# Shaping a nanobody against thioredoxin

A tryptophan stands just ahead of the two active-site cysteines of thioredoxin, offering its broad indole ring to an approaching partner. This ring is the landmark of the site studied here, on a thioredoxin from Bacillales. The binder is a nanobody (VHH) of 124 residues.

Target sequence: MAIVHVTDQTFETEVEKQEGTVLVDFWATWCGPCKMLSPVLDDFESEFGDQLKVAKINVDDNLQTTGNFAVMGVPTLILFQDGVAIDQVSGYRSKDQIKAWIDSQTK

Starting nanobody: EVQLVESGGGLVQPGGSLRLSCAASGRISGVTAMGWYRQAPGKGRELVAGIRSSGRPTGYADSVKGRFTISRDNAKNTLYLQMNSLRPEDTAVYYCAFYARSPGDGYYLLEPYWGQGTLVTVSS

The two are predicted to dock like this:
Amino acid sequence: MAIVHVTDQTFETEVEKQEGTVLVDFWATWCGPCKMLSPVLDDFESEFGDQLKVAKINVDDNLQTTGNFAVMGVPTLILFQDGVAIDQVSGYRSKDQIKAWIDSQTK
Amino acid sequence: EVQLVESGGGLVQPGGSLRLSCAASGRISGVTAMGWYRQAPGKGRELVAGIRSSGRPTGYADSVKGRFTISRDNAKNTLYLQMNSLRPEDTAVYYCAFYARSPGDGYYLLEPYWGQGTLVTVSS
């Protein structure tokens, strides 16, 4: 499964109406740490995409969703389980850190 | 403290037009995006229109597409909302917001600045 790029119009369908685990990356084009995280998420999805869905949403283009989840910084990763946000972290993280964090919240 | 001040609200008949303006009382560094929101009585605040600091509109609520236009004047750092073909359901307090970035360690903070609101009433 490839990384899904979502918008204010598709967020409900692609994230909130999905059963299982969805990891959502809130990012911006001007954000250096977001650029560092992007290849980490590509690698993460290639390894774990059978177990969970990875989605990305640009905060400048999608002010409704950014506001709805009170995203106060980028990058921010929000973890959804069965359509409900259960935890979030901000700032750059390695693949192993992301996996450990998700495991702590879901297992 | 820098404040955003909306103007241009008022009472208008259905089918009419209003132009809302939003100006900052001082300088805000690092603005990356701006938007107009509205809140009707008993409802949550909803995004009406968004725009990047570059002046590129990012989207409109479905209920206002084709009728409202967001724009900005870089020289004056002023945000506008042109509202045409107004309907009674557009009645709300309209708020502007500016989003400014500030750097942190390994991330950027997104700081919202809000106006106090301007009332738009669409009624015969």
């Amino acid at each position: 499964m490839a990384i899904v790029h979502v918008t204010d119009q598709t967020f409900e369908t692609e994230v909130e109406k999905q059963e299982g685990t969805v990891l959502v990356d809130f990012w911006a084009t001007w954000c250096g740490p977001c650029k560092m995280l992007s290849p980490v998420l590509d690698d993460f999805e290639s390894e774990f995409g059978d177990q969970l869905k990875v989605a990305k949403i640009n905060v400048d283009d999608n002010l409704q969703t950014t506001g709805n989840f009170a995203v106060m910084g980028v990058p921010t990763l929000i973890l959804f389980q069965d359509g409900v946000a259960i935890d979030q972290v901000s700032g750059y993280r390695s693949k192993d850190q992301i996996k450990a964090w998700i495991d702590s919240q879901t297992k | 403290e820098v404040q955003l001040v909306e103007s241009g609200g008022g009472l208008v008949q259905p089918g009419g037009s209003l132009r809302l303006s939003c100006a900052a009382s001082g300088r805000i560094s690092g603005v990356t995006a701006m938007g107009w929101y509205r809140q009707a009585p008993g409802k949550g605040r909803e995004l009406v229109a968004g725009i990047r600091s570059s002046g590129r509109p990012t989207g409109y609520a479905d209920s206002v597409k084709g009728r409202f236009t967001i724009s900005r004047d870089n020289a004056k750092n002023t945000l506008y909302l042109q509202m045409n073909s107004l309907r009674p359901e557009d009645t709300a307090v309209y708020y502007c917001a500016f989003y400014a970035r500030s750097p942190g360690d390994g991330y950027y903070l997104l700081e919202p600045y809000w106006g106090q609101g301007t009332l738009v009433t669409v009624s015969s």

Numbering runs sequentially along each chain and follows no antibody scheme. At the start, the binder's CDR1 and CDR3 loops meet that tryptophan, Trp30, while CDR2 faces the target's acidic Asp60 and Asp61, and the framework lies against its helical Leu63 and Gln64.

Each step makes one mutation in the reference, meaning the best design so far. All structures and effects described here are computed, and none has been confirmed by experiment.

## Step 1: Histidine in place of Tyr107

With histidine in place of Tyr107 in CDR3, predicted affinity decreases. Either ring only grazes the target's Pro33, Val74, Pro75 and Gly91, but the binder's Leu110 loses its contact with target Gly73. The tyrosine may help position the loop, and it stays.

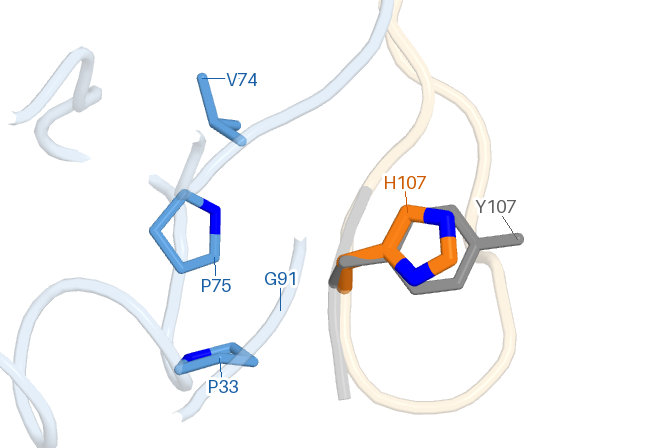
Histidine (orange) in place of Tyr107 (gray), with target Pro33, Val74, Pro75 and Gly91 in blue. Here and below, any dashes link polar atoms that lie close in one sampled model; some don't hold up in repeat predictions, and the text doesn't count them.

## Step 2: Lysine in place of Leu109

Lysine in place of Leu109 in CDR3 is predicted to strengthen binding, and this variant becomes the reference. Like leucine, it just skims target Met72 and Gly73. Nearby, binder Tyr107 settles against target Gly73, while binder Gly106 loses a backbone hydrogen bond to target Tyr92. The benefit may therefore come from a shift of the loop.

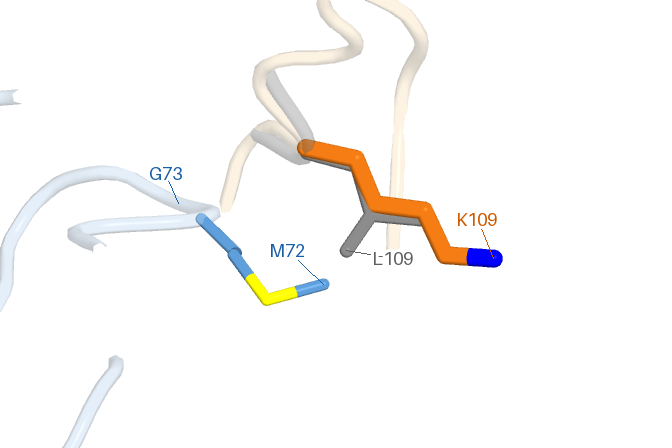
Lysine in place of Leu109, with target Met72 and Gly73.

## Step 3: Lysine in place of Arg52

Computed binding is about the same with lysine in place of Arg52 in CDR2. Arginine rests against target Asp60 and forms salt bridges with both Asp60 and Asp61, whereas lysine keeps only the bridge to Asp61. A positive charge near the acidic pair seems sufficient. The reference keeps arginine.

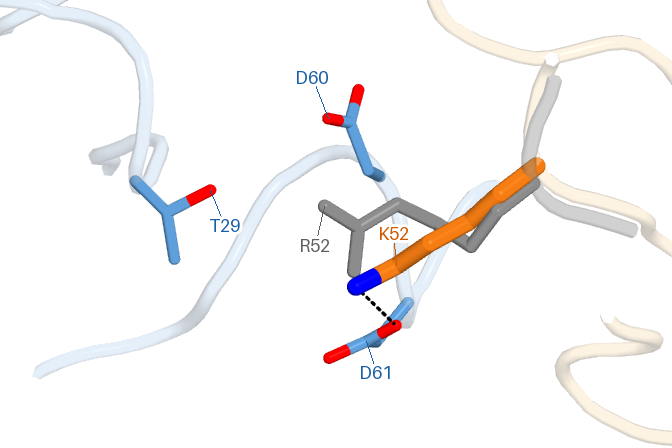
Lysine in place of Arg52, with target Thr29, Asp60 and Asp61.

## Step 4: Isoleucine in place of Gly35

With isoleucine in place of Gly35 in CDR1, the nanobody is far less likely to bind, by the model. Glycine lies just within reach of target Leu63, and the variant yields no reliable arrangement of the complex. A branched side chain probably has no room here, and glycine stays.

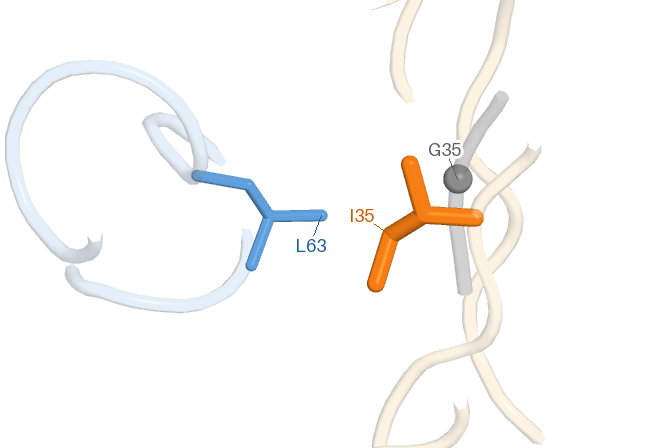
Isoleucine in place of Gly35, with target Leu63.

## Step 5: Tryptophan in place of Tyr108

Tryptophan in place of Tyr108 in CDR3 increases predicted affinity and is carried forward. Both residues lie against target Trp30 and Cys31 and share a backbone hydrogen bond with Val74, although tryptophan gives up the contact with Pro33. Its larger ring plausibly covers the nonpolar surface by the active site better.

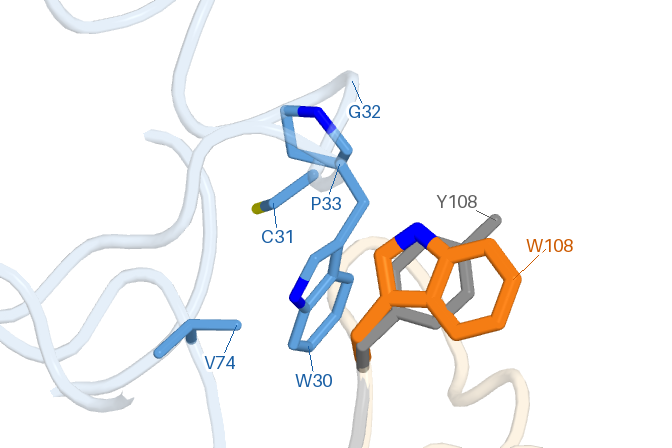
Tryptophan in place of Tyr108, with target Trp30, Cys31, Gly32, Pro33 and Val74.

## Step 6: Tyrosine in place of Thr58

Computed binding goes down sharply with tyrosine in place of Thr58 in CDR2, so threonine remains. Threonine touches target Asp61. Tyrosine also reaches Asp60 and Leu63 and hydrogen-bonds to the Asp60 backbone, while binder Tyr37 gains a hydrogen bond to the Leu63 backbone. These added contacts do not explain the loss, though a bulky ring might crowd the acidic patch.

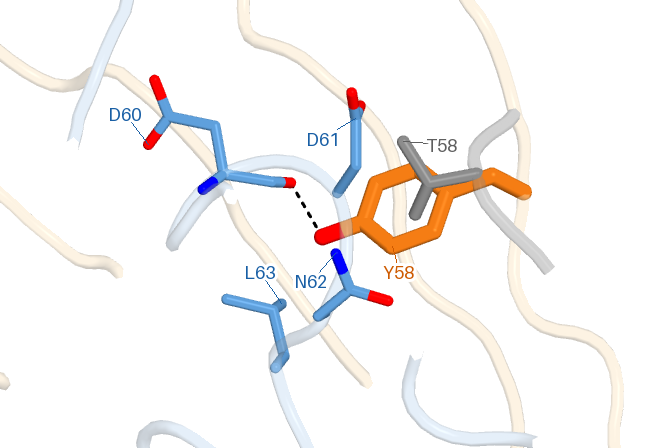
Tyrosine in place of Thr58, with target Asp60, Asp61, Asn62 and Leu63.

## Step 7: Phenylalanine in place of Pro112

Phenylalanine in place of Pro112 in CDR3 leaves predicted affinity essentially unchanged, and the reference stands. Proline contacts target Met72, whereas the ring lies on Leu63, Thr66 and Gly67. Binder Tyr37 gains a hydrogen bond to the Leu63 backbone and binder Tyr99 reaches target Val59 and Thr66, but binder Leu110 leaves Val59. The gains and losses may cancel.

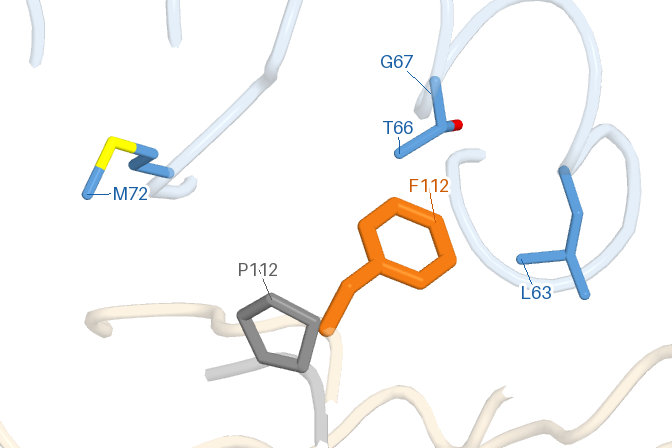
Phenylalanine in place of Pro112, with target Leu63, Thr66, Gly67 and Met72.

## Step 8: Threonine in place of Arg101

Threonine in place of Arg101 in CDR3 is computed to be strongly unfavorable and is dropped. Both residues touch target Trp30, so contact alone does not account for the difference. Arginine can lay its flat, charged end over an indole ring in a cation–π interaction, which may be what threonine lacks.

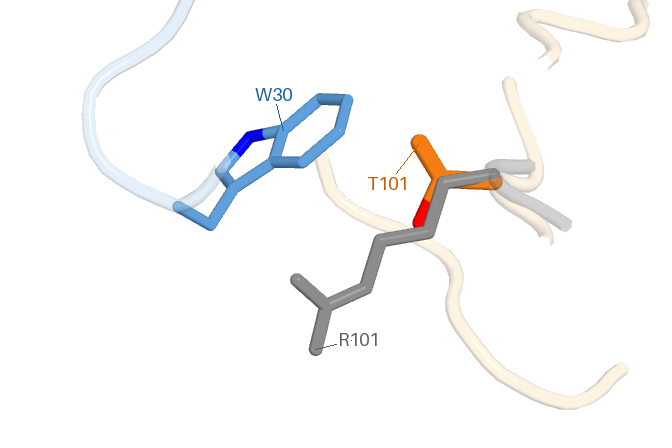
Threonine in place of Arg101, with target Trp30.

## Step 9: Proline in place of Tyr107

Proline in place of Tyr107 is predicted to weaken binding, so tyrosine stays. Proline keeps the contact with target Gly73 and adds Ser90 and Gly91, and binder Trp108 gains target Gly32 and Pro33. However, binder Leu110 no longer rests against target Met72. As with histidine, the cost may come from disturbing Leu110 further along CDR3.

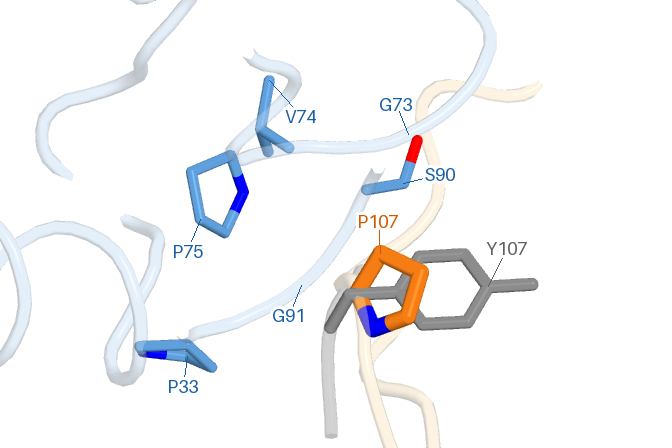
Proline in place of Tyr107, with target Pro33, Gly73, Val74, Pro75, Ser90 and Gly91.

## Step 10: Leucine in place of Tyr99

Computed binding goes up with leucine in place of Tyr99 in CDR3, and the mutation joins the reference. Tyrosine presses on target Leu63, while leucine only brushes Val59, Asp60 and Leu63. No new close contact explains the gain, but a smaller nonpolar side chain may fit more easily beside this hydrophobic patch.

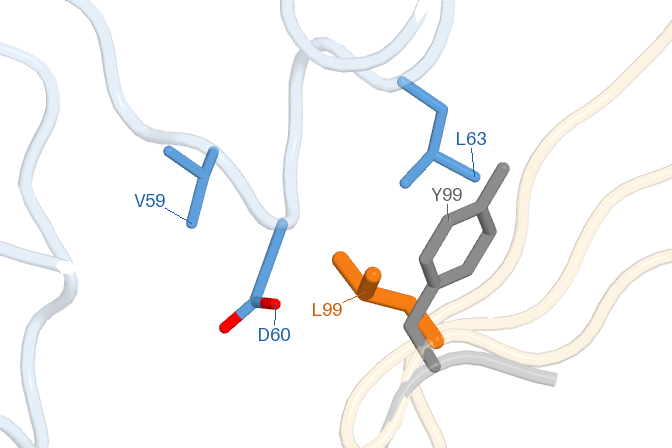
Leucine in place of Tyr99, with target Val59, Asp60 and Leu63.

## Step 11: Isoleucine in place of Trp108

Predicted affinity decreases with isoleucine in place of Trp108. The backbone hydrogen bond to target Val74 and the contact with Trp30 survive, while contact with Cys31 is traded for Pro33. Tryptophan is retained, and its lead over both tyrosine and isoleucine suggests that a broad ring suits this CDR3 position.

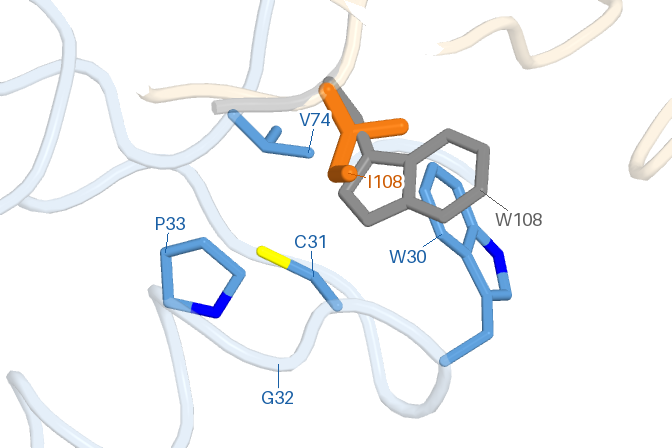
Isoleucine in place of Trp108, with target Trp30, Cys31, Gly32, Pro33 and Val74.

## Step 12: Leucine in place of Gly50

Leucine in place of Gly50 in CDR2 makes the nanobody much less likely to bind, by the model, and is discarded. Glycine sits at the edge of target Leu63, and the variant cannot be placed on the target with confidence. As at position 35, the absence of a side chain probably leaves space that the interface needs.

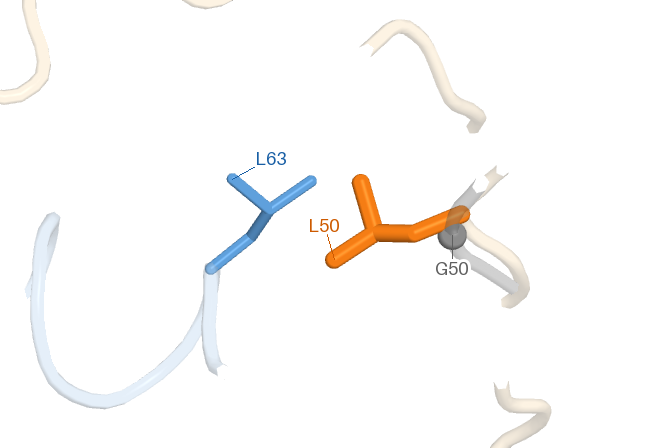
Leucine in place of Gly50, laid onto the reference's pose, with target Leu63.

## Step 13: Methionine in place of Arg101

Methionine in place of Arg101 is predicted to weaken binding greatly. It loses arginine's contact with target Trp30 and only grazes Ala28 and Asp60. Binder Thr32 also shifts its packing from Trp30 to Asp60, while binder Leu110 gains target Val71 and Val74. Since neither a short polar nor a long nonpolar residue substitutes well, the charged end of arginine probably matters. Arginine stays.

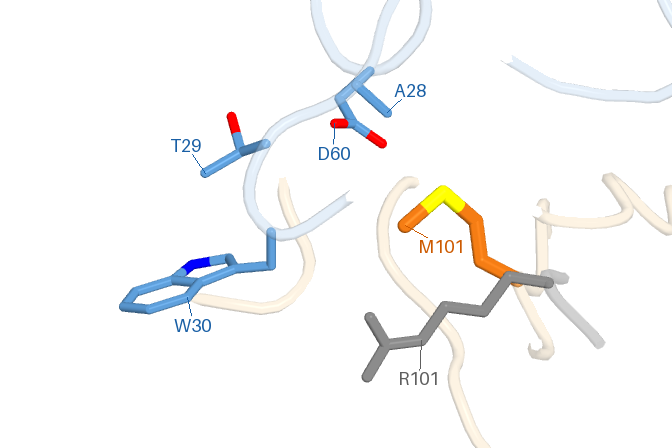
Methionine in place of Arg101, with target Ala28, Thr29, Trp30 and Asp60.

## Step 14: Aspartate in place of Met34

Computed binding holds roughly steady with aspartate in place of Met34 in CDR1, and the reference is unchanged. Both residues have only marginal contact with target Leu63. This side chain usually points into a nanobody's core, so a neutral result at the interface does not show that the fold would tolerate a charge.

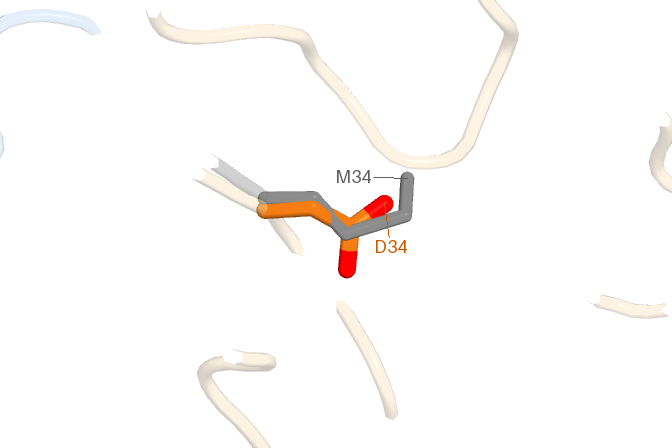
Aspartate in place of Met34, with no target residue near enough to be drawn.

## Step 15: Phenylalanine in place of Pro112

Phenylalanine in place of Pro112 is now computed to be favorable, and it enters the reference. Proline only skims target Met72. The ring again covers Leu63, Thr66 and Gly67, and binder Tyr37 again hydrogen-bonds to the Leu63 backbone, but this time binder Leu110 loses no contact with target Val59.

The only sequence difference from step 7 is leucine at binder position 99, which may leave room that tyrosine occupied. A mutation's value can depend on its neighbors.

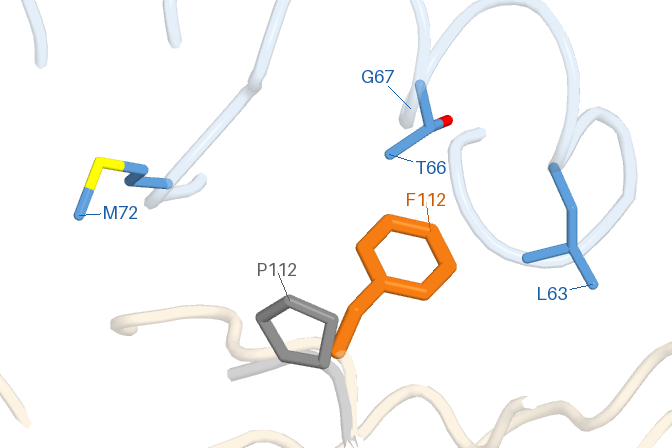
Phenylalanine in place of Pro112, with target Leu63, Thr66, Gly67 and Met72.

## Step 16: Arginine in place of Leu99

With arginine in place of Leu99, predicted affinity decreases steeply, so leucine is kept. Leucine by now rests on target Leu63. Arginine also reaches Val59 and Asp60, with a hydrogen bond to the backbone of the first and a salt bridge to the second. Yet binder Phe112 loses target Thr66 and Gly67, and binder Tyr37 loses its hydrogen bond. A long, charged residue seems to disrupt more than its salt bridge repays.

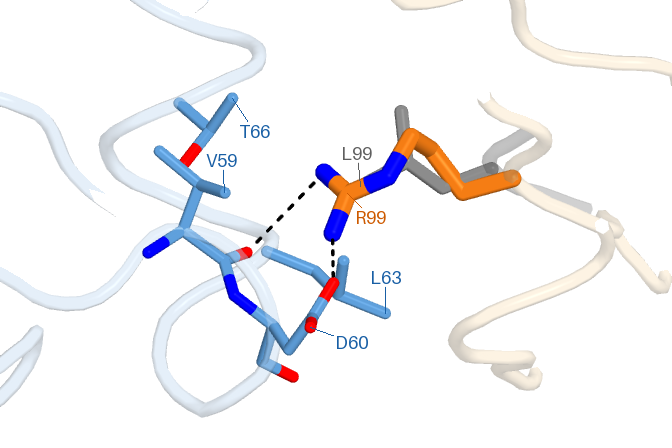
Arginine in place of Leu99, with target Val59, Asp60, Leu63 and Thr66.

## Step 17: Phenylalanine in place of Leu110

Phenylalanine in place of Leu110 in CDR3 is computed to be highly unfavorable. Leucine nestles among target Trp30, Val59, Met72 and Gly73, with a backbone hydrogen bond to Met72. Phenylalanine keeps most of this and adds Thr66, Val71 and Val74, but loses Trp30. Leucine stays, its shape apparently better suited to spanning the tryptophan and the neighboring loop.

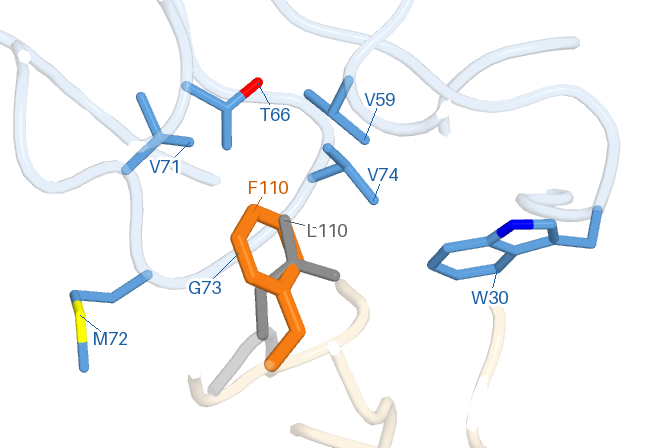
Phenylalanine in place of Leu110, with target Trp30, Val59, Thr66 and Val71 through Val74.

## Step 18: Glutamate in place of Gly106

Glutamate in place of Gly106 in CDR3 makes little difference to predicted affinity and is not adopted. Both residues sit at the fringe of target Pro33, Gly91 and Tyr92, although binder Tyr107 gains contacts with target Ser90 and Gly91. The new side chain probably remains mostly in solvent.

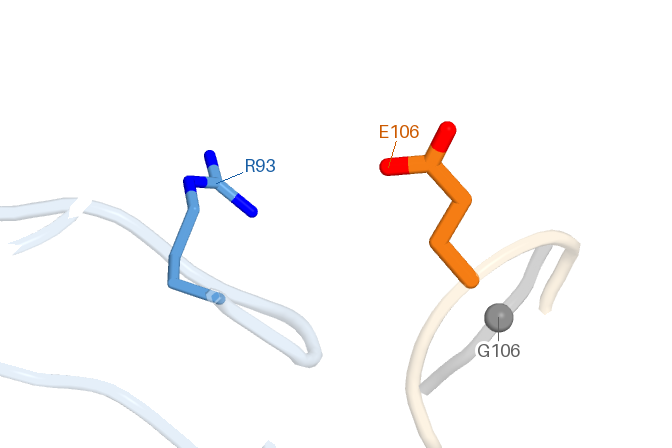
Glutamate in place of Gly106, with target Arg93.

## The final design

The best design comes from step 15. It carries lysine in place of Leu109, tryptophan in place of Tyr108, leucine in place of Tyr99 and phenylalanine in place of Pro112, all in CDR3. By the model, it is far more likely to bind than the starting nanobody, and its interface is predicted with confidence.

Final sequence: EVQLVESGGGLVQPGGSLRLSCAASGRISGVTAMGWYRQAPGKGRELVAGIRSSGRPTGYADSVKGRFTISRDNAKNTLYLQMNSLRPEDTAVYYCAFLARSPGDGYWKLEFYWGQGTLVTVSS

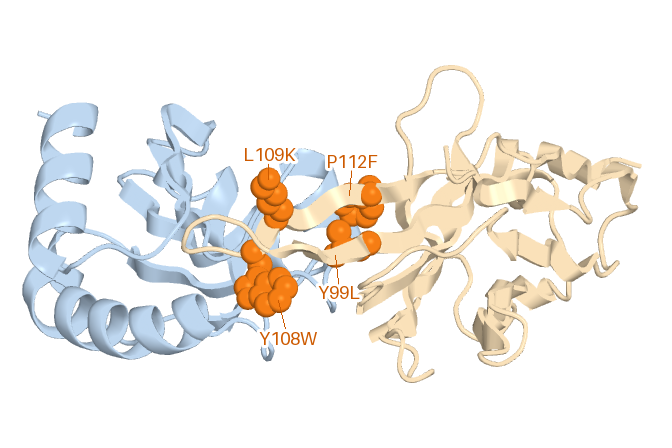
The final complex, with the target in pale blue, the binder in pale orange and side chains that differ from the start as orange spheres.

## What this target wants from a binder

Around target Trp30, the predictions favor arginine at binder position 101, a broad tryptophan ring at 108 and leucine at 110. The last two also hydrogen-bond, backbone to backbone, with target Val74 and Met72. Beside them, tyrosine at 107 and lysine at 109 are preferred, perhaps for their effect on the loop's shape.

Around target Leu63, they favor a compact nonpolar leucine at binder position 99 together with phenylalanine at 112, while framework Tyr37, Arg45 and Leu47 contact the same helix. Target Asp60 and Asp61 are met by positive charges at binder positions 52 and 56, with arginine or lysine serving at 52, and by the small polar Thr32 and Thr58.

The predictions argue most strongly against adding bulk at binder positions 35, 50, 58 and 110, placing arginine at 99, or removing it from 101. They favor side chains that fit alongside their neighbors and preserve the contacts with Trp30, even over alternatives that touch more of the target.